Scientist: The surface this antibody Fv covers is a strand, the loop after it and a helix, plus an arginine in a separate loop, all on an ATP-binding protein from Streptomyces.

The target sequence is MSSATAPHRVSAAPSLAVTLENTPEAAAVARDVAGDFLKGLGPPPDRDASDAVVLIVSELVTNAVRHTLTRTCTLSLAAAPGTVTVAVSDASPRPPCERNPDVRGEGGGFGWPMVRRLAVSTSVETSAQGKTVTAVVAREGRRSA

The starting design is VH: QVQLQESGPGLVKPSETLSLTCTVSGFSVTSFSTHWVRQAPGKGLEWLGVIFYDGDTNYNTPFTSRLTISVDTSKNQFSLKLSSVTAADTAVYYCARLRAGEFDHWGQGTLVTVSS VL: EIVLTQSPDFQSVTPKEKVTITCRASQSINNNLHWYQQKPDQSPKLLIKHAILRVSGIPSRFSGSGSGTDFTLTINSLEAEDAATYYCQQNVDEPVTFGQGTKLEIK

Predicted starting complex, target first:
């Protein structure tokens, strides 16, 4: 009698981990992935929280692309009660590509201070396999009309 | 509108080179990877290779000695050449755009028959 | 090379039934699995991306689930127009691979 397996069905909190090519379009693709993920949540975060997630995704992916150590990065999104977690990691074992040196140039953006202002918490984890930058965003408005 | 369209000869003789062109619109060939996939009649999908946004290529192992994928950025076109073809290369050939790991747009496909 | 194994290879189904197609990856690919529908003489059509996200314009009877190595495409209340071959696909590691396909026919 296996009727006691219900916890695994209930614990299926929405999450997504996708591999992105580090193209000049990577941030735009990442914003679309995040938008699709957020729209699929029941309920979705309020507009301000959704905008914060999208902006953080854009900044973290832009920073990953600027390193150009690998051809790809991984975007992870996870929803929990009250929060959405964004993580971007460079886990590709491929050697750096040097065919496009302008990807290594200096550029503007919202920057790390904006991420820290929008997120409840941030962290950076570094290992021999790469770096993961994580930001946790509050999703608001169970009662927002 | 993102569109891809394959073109080229539908009949190729054994031992010759199969040559196809993928004309794209709605995106720049320097902004997304474009892949070639084929399907033998009645069979599944087989990935042939990719040309990356930066012009580098990677080919599936069985094809590394016979396959060349190239790009003409001025025409917004990709090309595929497969040398030394046999009847086993008879298939519908597709070009497809990769977005975030998925192929969000495919060409209509073109049948290439290898026959004497 | 990451191998994707679909089950079943073929299924004869009655309209309005629930249909389940599985795809198993030979190693973890997180959510990086995509589902396509292919009707005779047509290009593959993307249905579900990233295991769970239905593409705009795809009927709500289609859904995807799973992560890691085990993935499922579900068609709730099959319609006659859903007779097609279905493929799963990954691009976590090259070469890009597809499952061998699942052909659905109407009884």
């Amino acid at each position: 009698m296996s009727s006691a397996t219900a916890p695994h069905r209930v614990s299926a909190a929405p999450s997504l981990a996708v591999t992105l090519e580090n193209t000049p379009e990577a941030a735009a693709v990442a914003r679309d992935v995040a938008g699709d993920f957020l729209k699929g949540l029941g309920p979705p975060p309020d507009r301000d929280a959704s905008d914060a997630v999208v902006l953080i995704v854009s900044e973290l992916v832009t920073n990953a692309v600027r390193h150009t150590l690998t051809r790809t990065c991984t975007l992870s999104l996870a929803a929990a009660p009250g929060t959405v977690t964004v993580a971007v990691s460079d886990a590709s074992p491929r050697p750096p590509c040097e065919r496009n040196p302008d990807v290594r140039g200096e550029g503007g953006g919202f920057g790390w201070p904006m991420v820290r202002r929008l997120a409840v918490s941030t962290s950076v984890e570094t290992s021999a396999q790469g770096k993961t930058v994580t930001a946790v965003v509050a999703r608001e408005g169970r009662r927002s009309a | 509108q993102v569109q891809l369209q394959e073109s080229g000869p539908g009949l190729v003789k054994p031992s010759e080179t199969l040559s196809l062109t993928c004309t794209v619109s709605g995106f720049s060939v320097t902004s997304f990877s474009t892949h070639w996939v084929r399907q033998a009649p009645g069979k599944g999908l087989e990935w042939l290779g990719v040309i990356f946004y930066d012009g580098d290529t990677n080919y599936n192992t069985p094809f590394t000695s016979r396959l060349t994928i190239s790009v003409d950025t001025s025409k917004n076109q990709f090309s595929l050449k497969l040398s030394s073809v046999t009847a086993a290369d008879t298939a519908v050939y597709y070009c497809a755009r990769l977005r975030a790991g998925e192929f969000d747009h495919w060409g209509q496909g073109t049948l290439v028959t290898v026959s004497s | 090379e990451i191998v994707l194994t679909q089950s079943p290879d073929f299924q004869s189904v009655t309209p309005k039934e629930k249909v389940t197609i599985t795809c198993r990856a030979s190693q973890s690919i997180n959510n990086n699995l995509h589902w396509y529908q292919q009707k005779p003489d047509q290009s593959p059509k993307l249905l579900i991306k990233h295991a769970i996200l239905r593409v705009s314009g795809i009927p709500s009877r289609f859904s995807g689930s799973g992560s890691g190595t085990d993935f499922t495409l579900t068609i709730n209340s099959l319609e006659a127009e859903d007779a097609a071959t279905y493929y799963c696909q990954q691009n976590v590691d090259e070469p890009v691979t597809f499952g061998q396909g699942t052909k659905l026919e109407i009884k």

Numbering is sequential along each chain. H: and L: mark the binder's heavy and light chains, and target residues have no prefix. How do the two proteins meet?

Colleague: Every structure and outcome here is a computed prediction, with no assay behind it. The light chain lies along the strand from L16 to T19 and reaches D36 on the helix. The heavy chain covers E21 at the strand's end, the loop from N22 to E25, V29 and D32 on the helix, and the outlying R71.

Scientist: What does L:N30L do in CDR-L1?

Colleague: It makes no real predicted difference, so the starting design stays. The asparagine rests against A17, whereas leucine only grazes it, and L:N32 loses its packing against V18. A greasier side chain finds little to cover here.

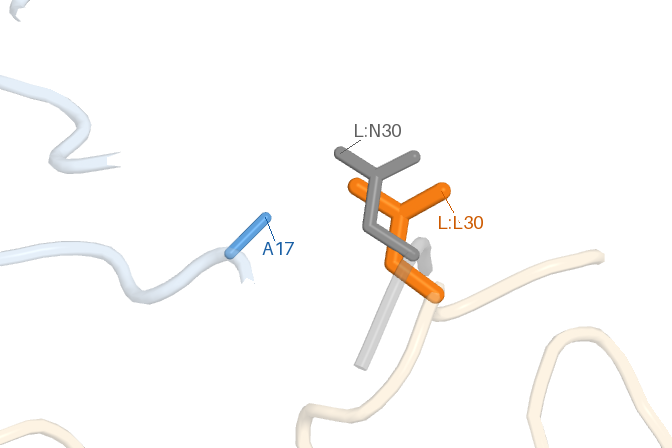
L:N30L beside A17, with the old side chain in gray, the new one in orange and the target in blue. Only one of the repeated predictions is pictured each time, with dashes for its possible hydrogen bonds; the text follows the consensus of the predictions, so the two can differ.

Scientist: And H:F52L, in CDR-H2?

Colleague: The calculation disfavors it. Both side chains lie against R71, but a flat aromatic ring probably suits arginine's positively charged guanidinium group better than a branched aliphatic chain does. Phenylalanine stays.

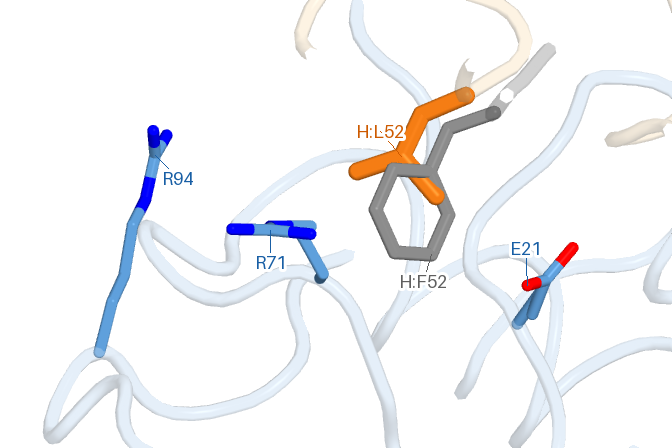
H:F52L with target residues E21, R71 and R94.

Scientist: Back in CDR-L1, how does L:N31H fare?

Colleague: It brings a predicted gain and becomes the best design so far. Asparagine packs against L16 and hydrogen-bonds to the backbone of A17. Histidine keeps both contacts and also bonds to the backbone of S15, while its own backbone pairs with that of A17. Fuller use of the strand's backbone groups may be what helps in this design.

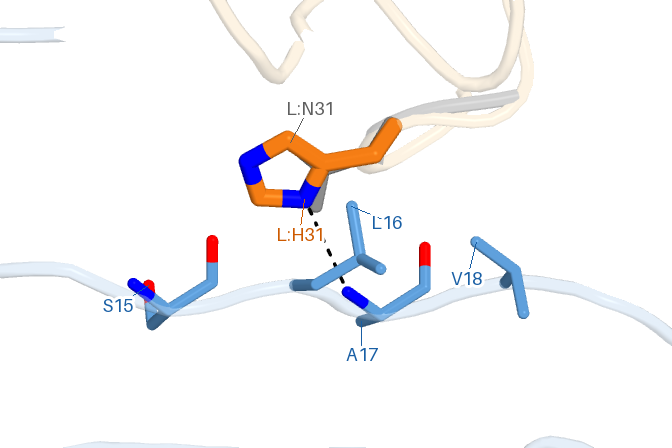
L:N31H with target residues S15 to V18, the old binder laid onto the new pose.

Scientist: With that histidine in place, what about L:N32G next door?

Colleague: That is a predicted loss. The asparagine packs against V18 and T19 and hydrogen-bonds to both the backbone and side chain of T19, while glycine holds no lasting contact. Elsewhere, H:Y53 trades N22 and P24 for E21 and R71, L:H50 picks up L16, and L:N30 leaves A17. The asparagine seems to anchor the binder on the strand, and it is kept.

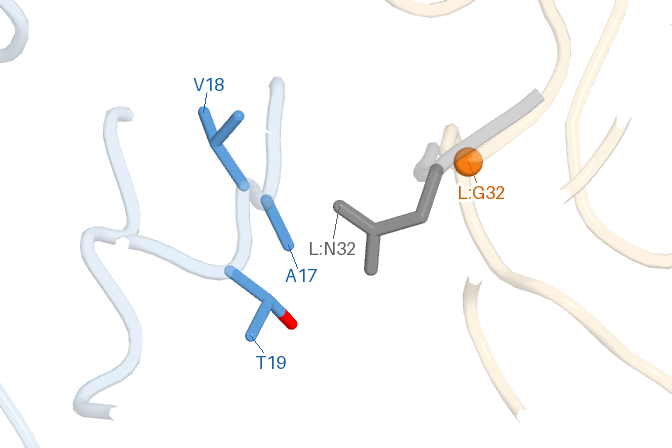
L:N32G with target residues A17, V18 and T19.

Scientist: Does L:R54K in CDR-L2 change anything?

Colleague: The prediction hardly moves. Neither side chain makes steady contact with the target, and the positive charge is conserved, so the interface presumably has little to respond to. Arginine remains.

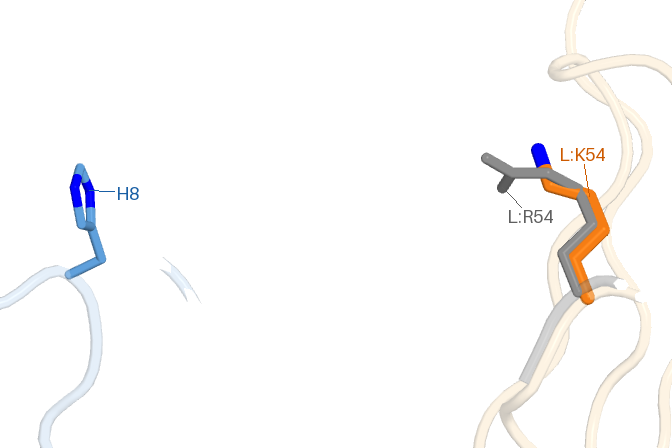
L:R54K with the target's H8.

Scientist: What comes of L:I52R in the same loop?

Colleague: It is disfavored and set aside. Isoleucine sits against L16. Arginine gives up that packing for a hydrogen bond to the S15 backbone, and L:H31 loses its own bond there. The variant appears to sacrifice a hydrophobic contact merely to swap one hydrogen-bond partner for another.

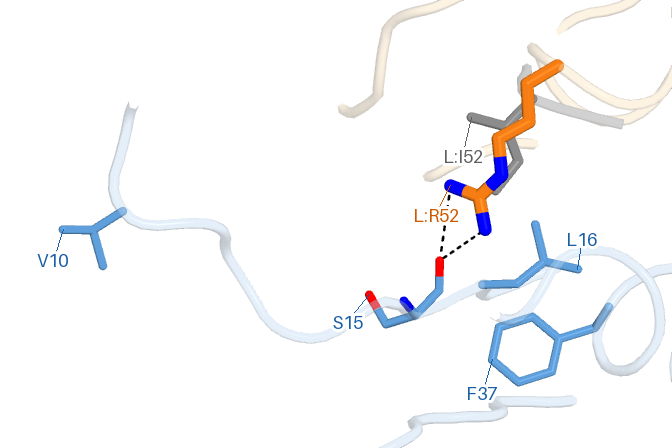
L:I52R with target residues V10, S15, L16 and F37.

Scientist: How about H:D56I in CDR-H2?

Colleague: It comes out about level with the best design so far, which keeps its aspartate. That residue forms a salt bridge with R71, which isoleucine only brushes. The bridge may contribute little overall, as often happens when charged groups must give up contact with water in order to pair.

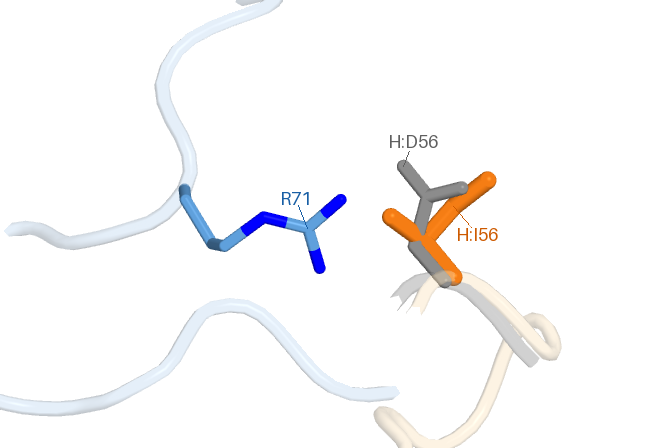
H:D56I with the target's R71.

Scientist: Turning to CDR-H3, what happens with H:A100M?

Colleague: The predicted loss is large. Alanine sits between strand and helix, just touching T19, L20, V29 and V33. Methionine packs against V18, L20, V29 and V33, so the contacts alone don't explain the result. My inference is that the space is too tight to take a long side chain without strain. Alanine stays.

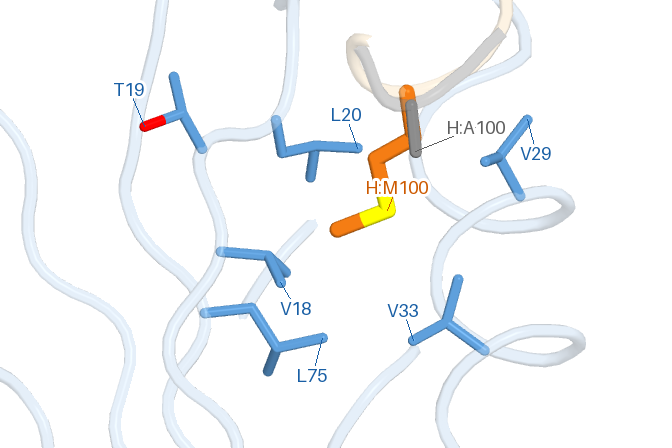
H:A100M with target residues V18, T19, L20, V29, V33 and L75.

Scientist: And H:F52W?

Colleague: The calculation disfavors tryptophan, so it isn't carried forward. It lies against R71 as phenylalanine does, and reaches E21 as well. No lost contact accounts for this, though the bigger ring might crowd E21 or shield its charge from water.

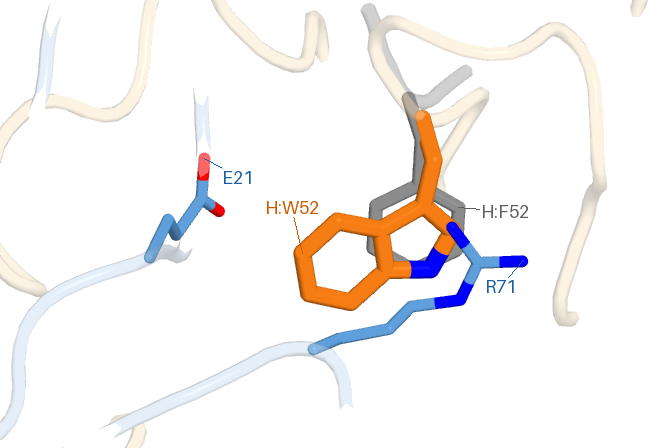
H:F52W with target residues E21 and R71.

Scientist: What does H:F32L do in CDR-H1?

Colleague: It is essentially neutral in the calculation. Leucine takes over the ring's packing against E25, and H:F52 gains a contact with E21. This spot on the target's loop apparently doesn't require an aromatic partner. The best design so far is unchanged.

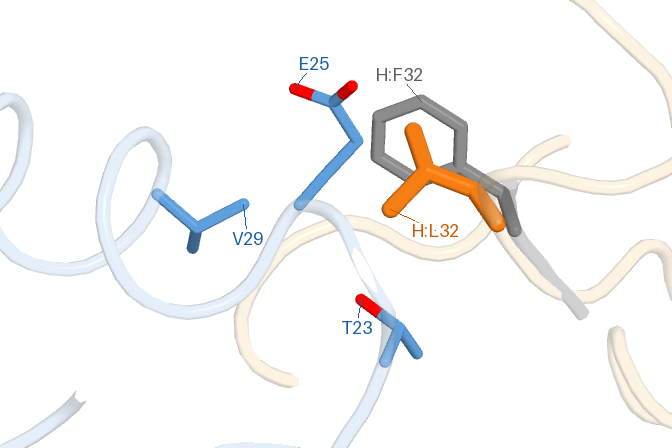
H:F32L with target residues T23, E25 and V29.

Scientist: How does H:L98S in CDR-H3 compare?

Colleague: It is favored, and joins L:N31H in the best design so far. Leucine and serine both make only glancing contact with E21 here, so the contacts offer no clear reason. A small hydroxyl side chain is plausibly a better neighbor for a carboxylate than a bulky hydrocarbon is.

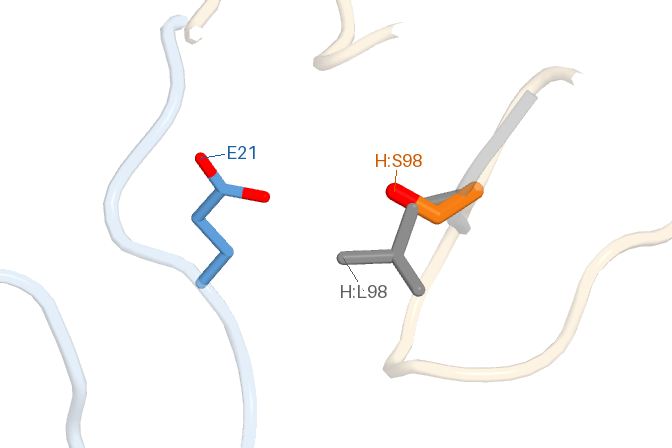
H:L98S with the target's E21.

Scientist: From there, what about L:I52Y?

Colleague: Neither a gain nor a loss is predicted, and isoleucine stays. Tyrosine keeps the packing against L16 and adds a hydrogen bond to the S15 backbone. Arginine makes that bond too but abandons L16 and fares worse, which suggests that the packing is what counts at this position.

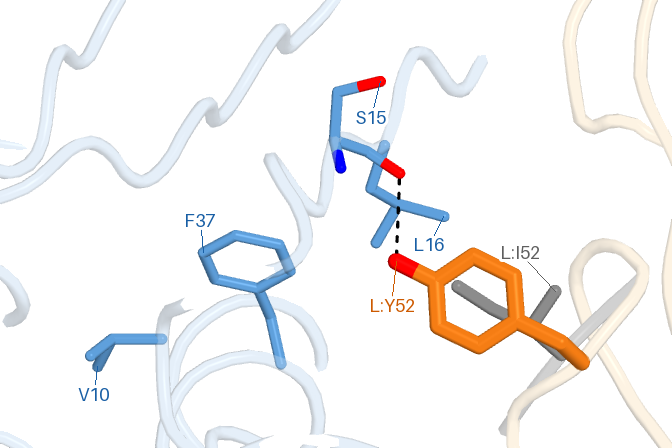
L:I52Y with target residues V10, S15, L16 and F37.

Scientist: What is the effect of H:S33N in CDR-H1?

Colleague: A predicted gain makes this variant the best design so far. Asparagine hydrogen-bonds to E21, as serine does, and the differences appear around it. The backbone of H:G101 now bonds to E21 and H:A100 settles against L20, although H:Y53 loses its bond to the N22 backbone. The longer side chain may hold E21 in a way that lets CDR-H3 seat more closely.

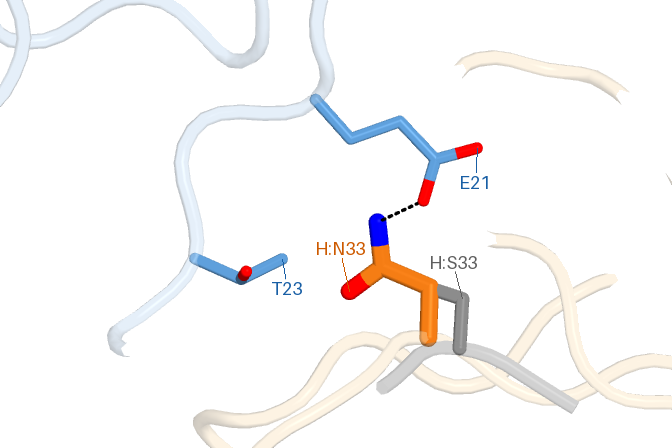
H:S33N with target residues E21 and T23.

Scientist: What if L:H31N now restores the starting residue in CDR-L1?

Colleague: The predicted result is much the same, so histidine is retained. Asparagine loses the bond to S15 but keeps the L16 packing and both bonds to A17, including the backbone pairing. The S15 bond therefore looks dispensable here, and histidine's earlier advantage seems to depend on the rest of the design.

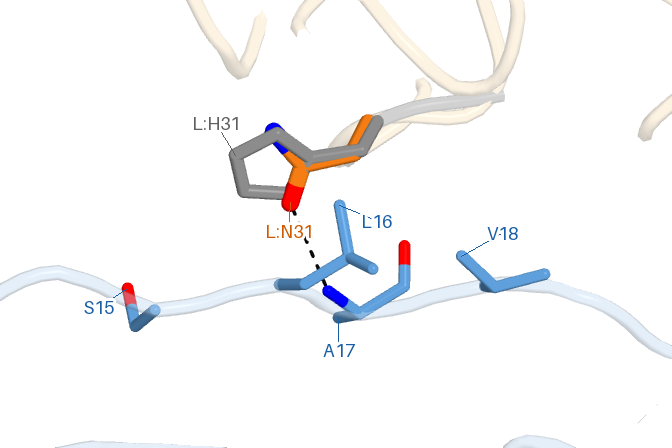
L:H31N with target residues S15 to V18.

Scientist: How does H:F52Y do?

Colleague: The calculation has no clear preference, and phenylalanine stays. Either ring rests against R71. With leucine and tryptophan both disfavored, a single six-membered aromatic ring appears to be the best fit.

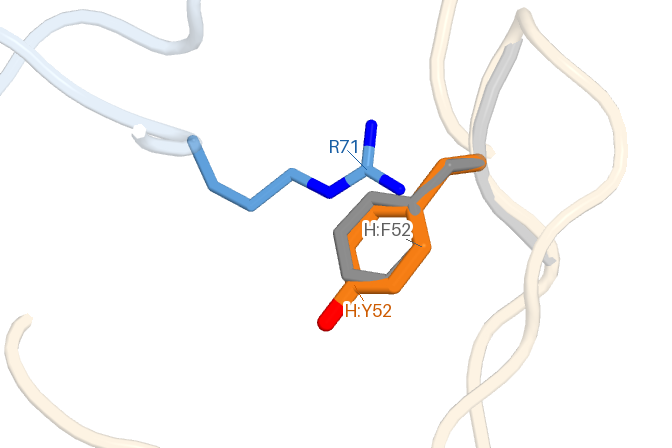
H:F52Y with the target's R71.

Scientist: And H:A100R?

Colleague: It is strongly disfavored. Alanine now packs against L20, whereas the arginine variant has no reliably predicted pose, so its contacts can't be described. A long, charged side chain is probably hard to accommodate in this hydrophobic space, and the replacement is dropped.

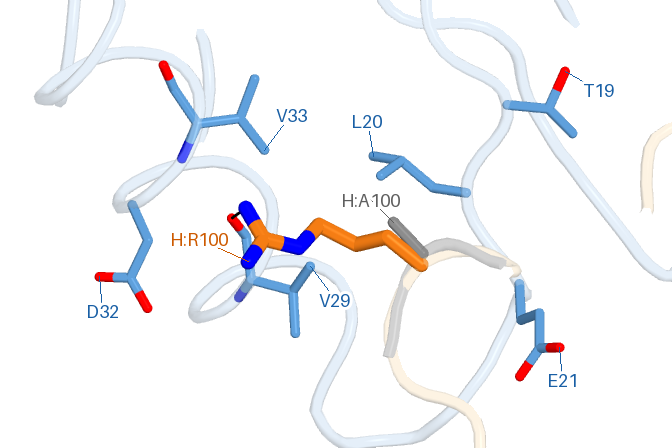
H:A100R with target residues T19, L20, E21, V29, D32 and V33.

Scientist: What about H:A100L?

Colleague: Leucine gives a large predicted loss. It adds V29 and V33 to alanine's contact with L20, but the bond from the H:G101 backbone to E21 disappears. New packing of H:N33 against E21 and H:D56 against R71, and a bond from L:N91 to E21, don't compensate. Since methionine, arginine and leucine all fare badly, size is the likely common problem.

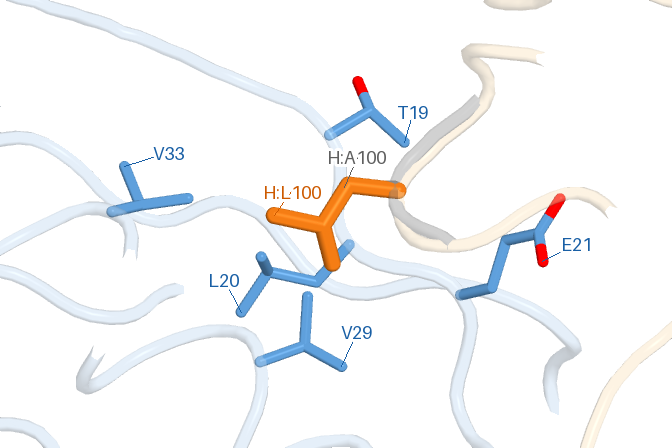
H:A100L with target residues T19, L20, E21, V29 and V33.

Scientist: Which design comes out best overall?

Colleague: The one carrying H:S33N/H:L98S/L:N31H. It shows a large predicted gain over the start, and its interface is modelled with confidence.

Its sequence is VH: QVQLQESGPGLVKPSETLSLTCTVSGFSVTSFNTHWVRQAPGKGLEWLGVIFYDGDTNYNTPFTSRLTISVDTSKNQFSLKLSSVTAADTAVYYCARSRAGEFDHWGQGTLVTVSS VL: EIVLTQSPDFQSVTPKEKVTITCRASQSINHNLHWYQQKPDQSPKLLIKHAILRVSGIPSRFSGSGSGTDFTLTINSLEAEDAATYYCQQNVDEPVTFGQGTKLEIK

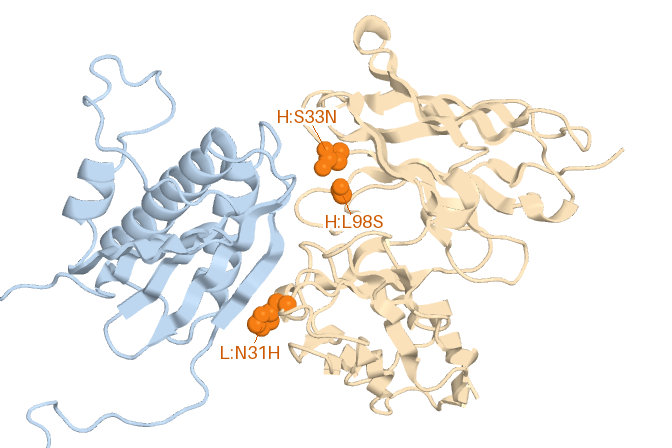
The whole final complex, with the target in pale blue, the binder in pale orange and the side chains of H:S33N/H:L98S/L:N31H as orange spheres.

Scientist: So what does this target want from a binder?

Colleague: The predictions favor compact polar partners around E21, which in the final design takes hydrogen bonds from H:N33, H:S98 and the backbone of H:G101. Along the strand they favor L:N32 bonding to T19, histidine or, in the final setting, asparagine at L:31 against the A17 backbone, and a side chain at L:52 that packs against L16. At R71 they favor phenylalanine or tyrosine at H:52, while the H:D56 salt bridge appears optional. On the helix, H:R99 pairs with D32 and L:K49 with D36, though no variant tests those bridges.

They disfavor glycine at L:32, arginine at L:52, and leucine or tryptophan at H:52. Above all they disfavor bulk at H:100, where alanine fits between strand and helix and every larger replacement tried brings a large predicted loss, even when it touches more of the target.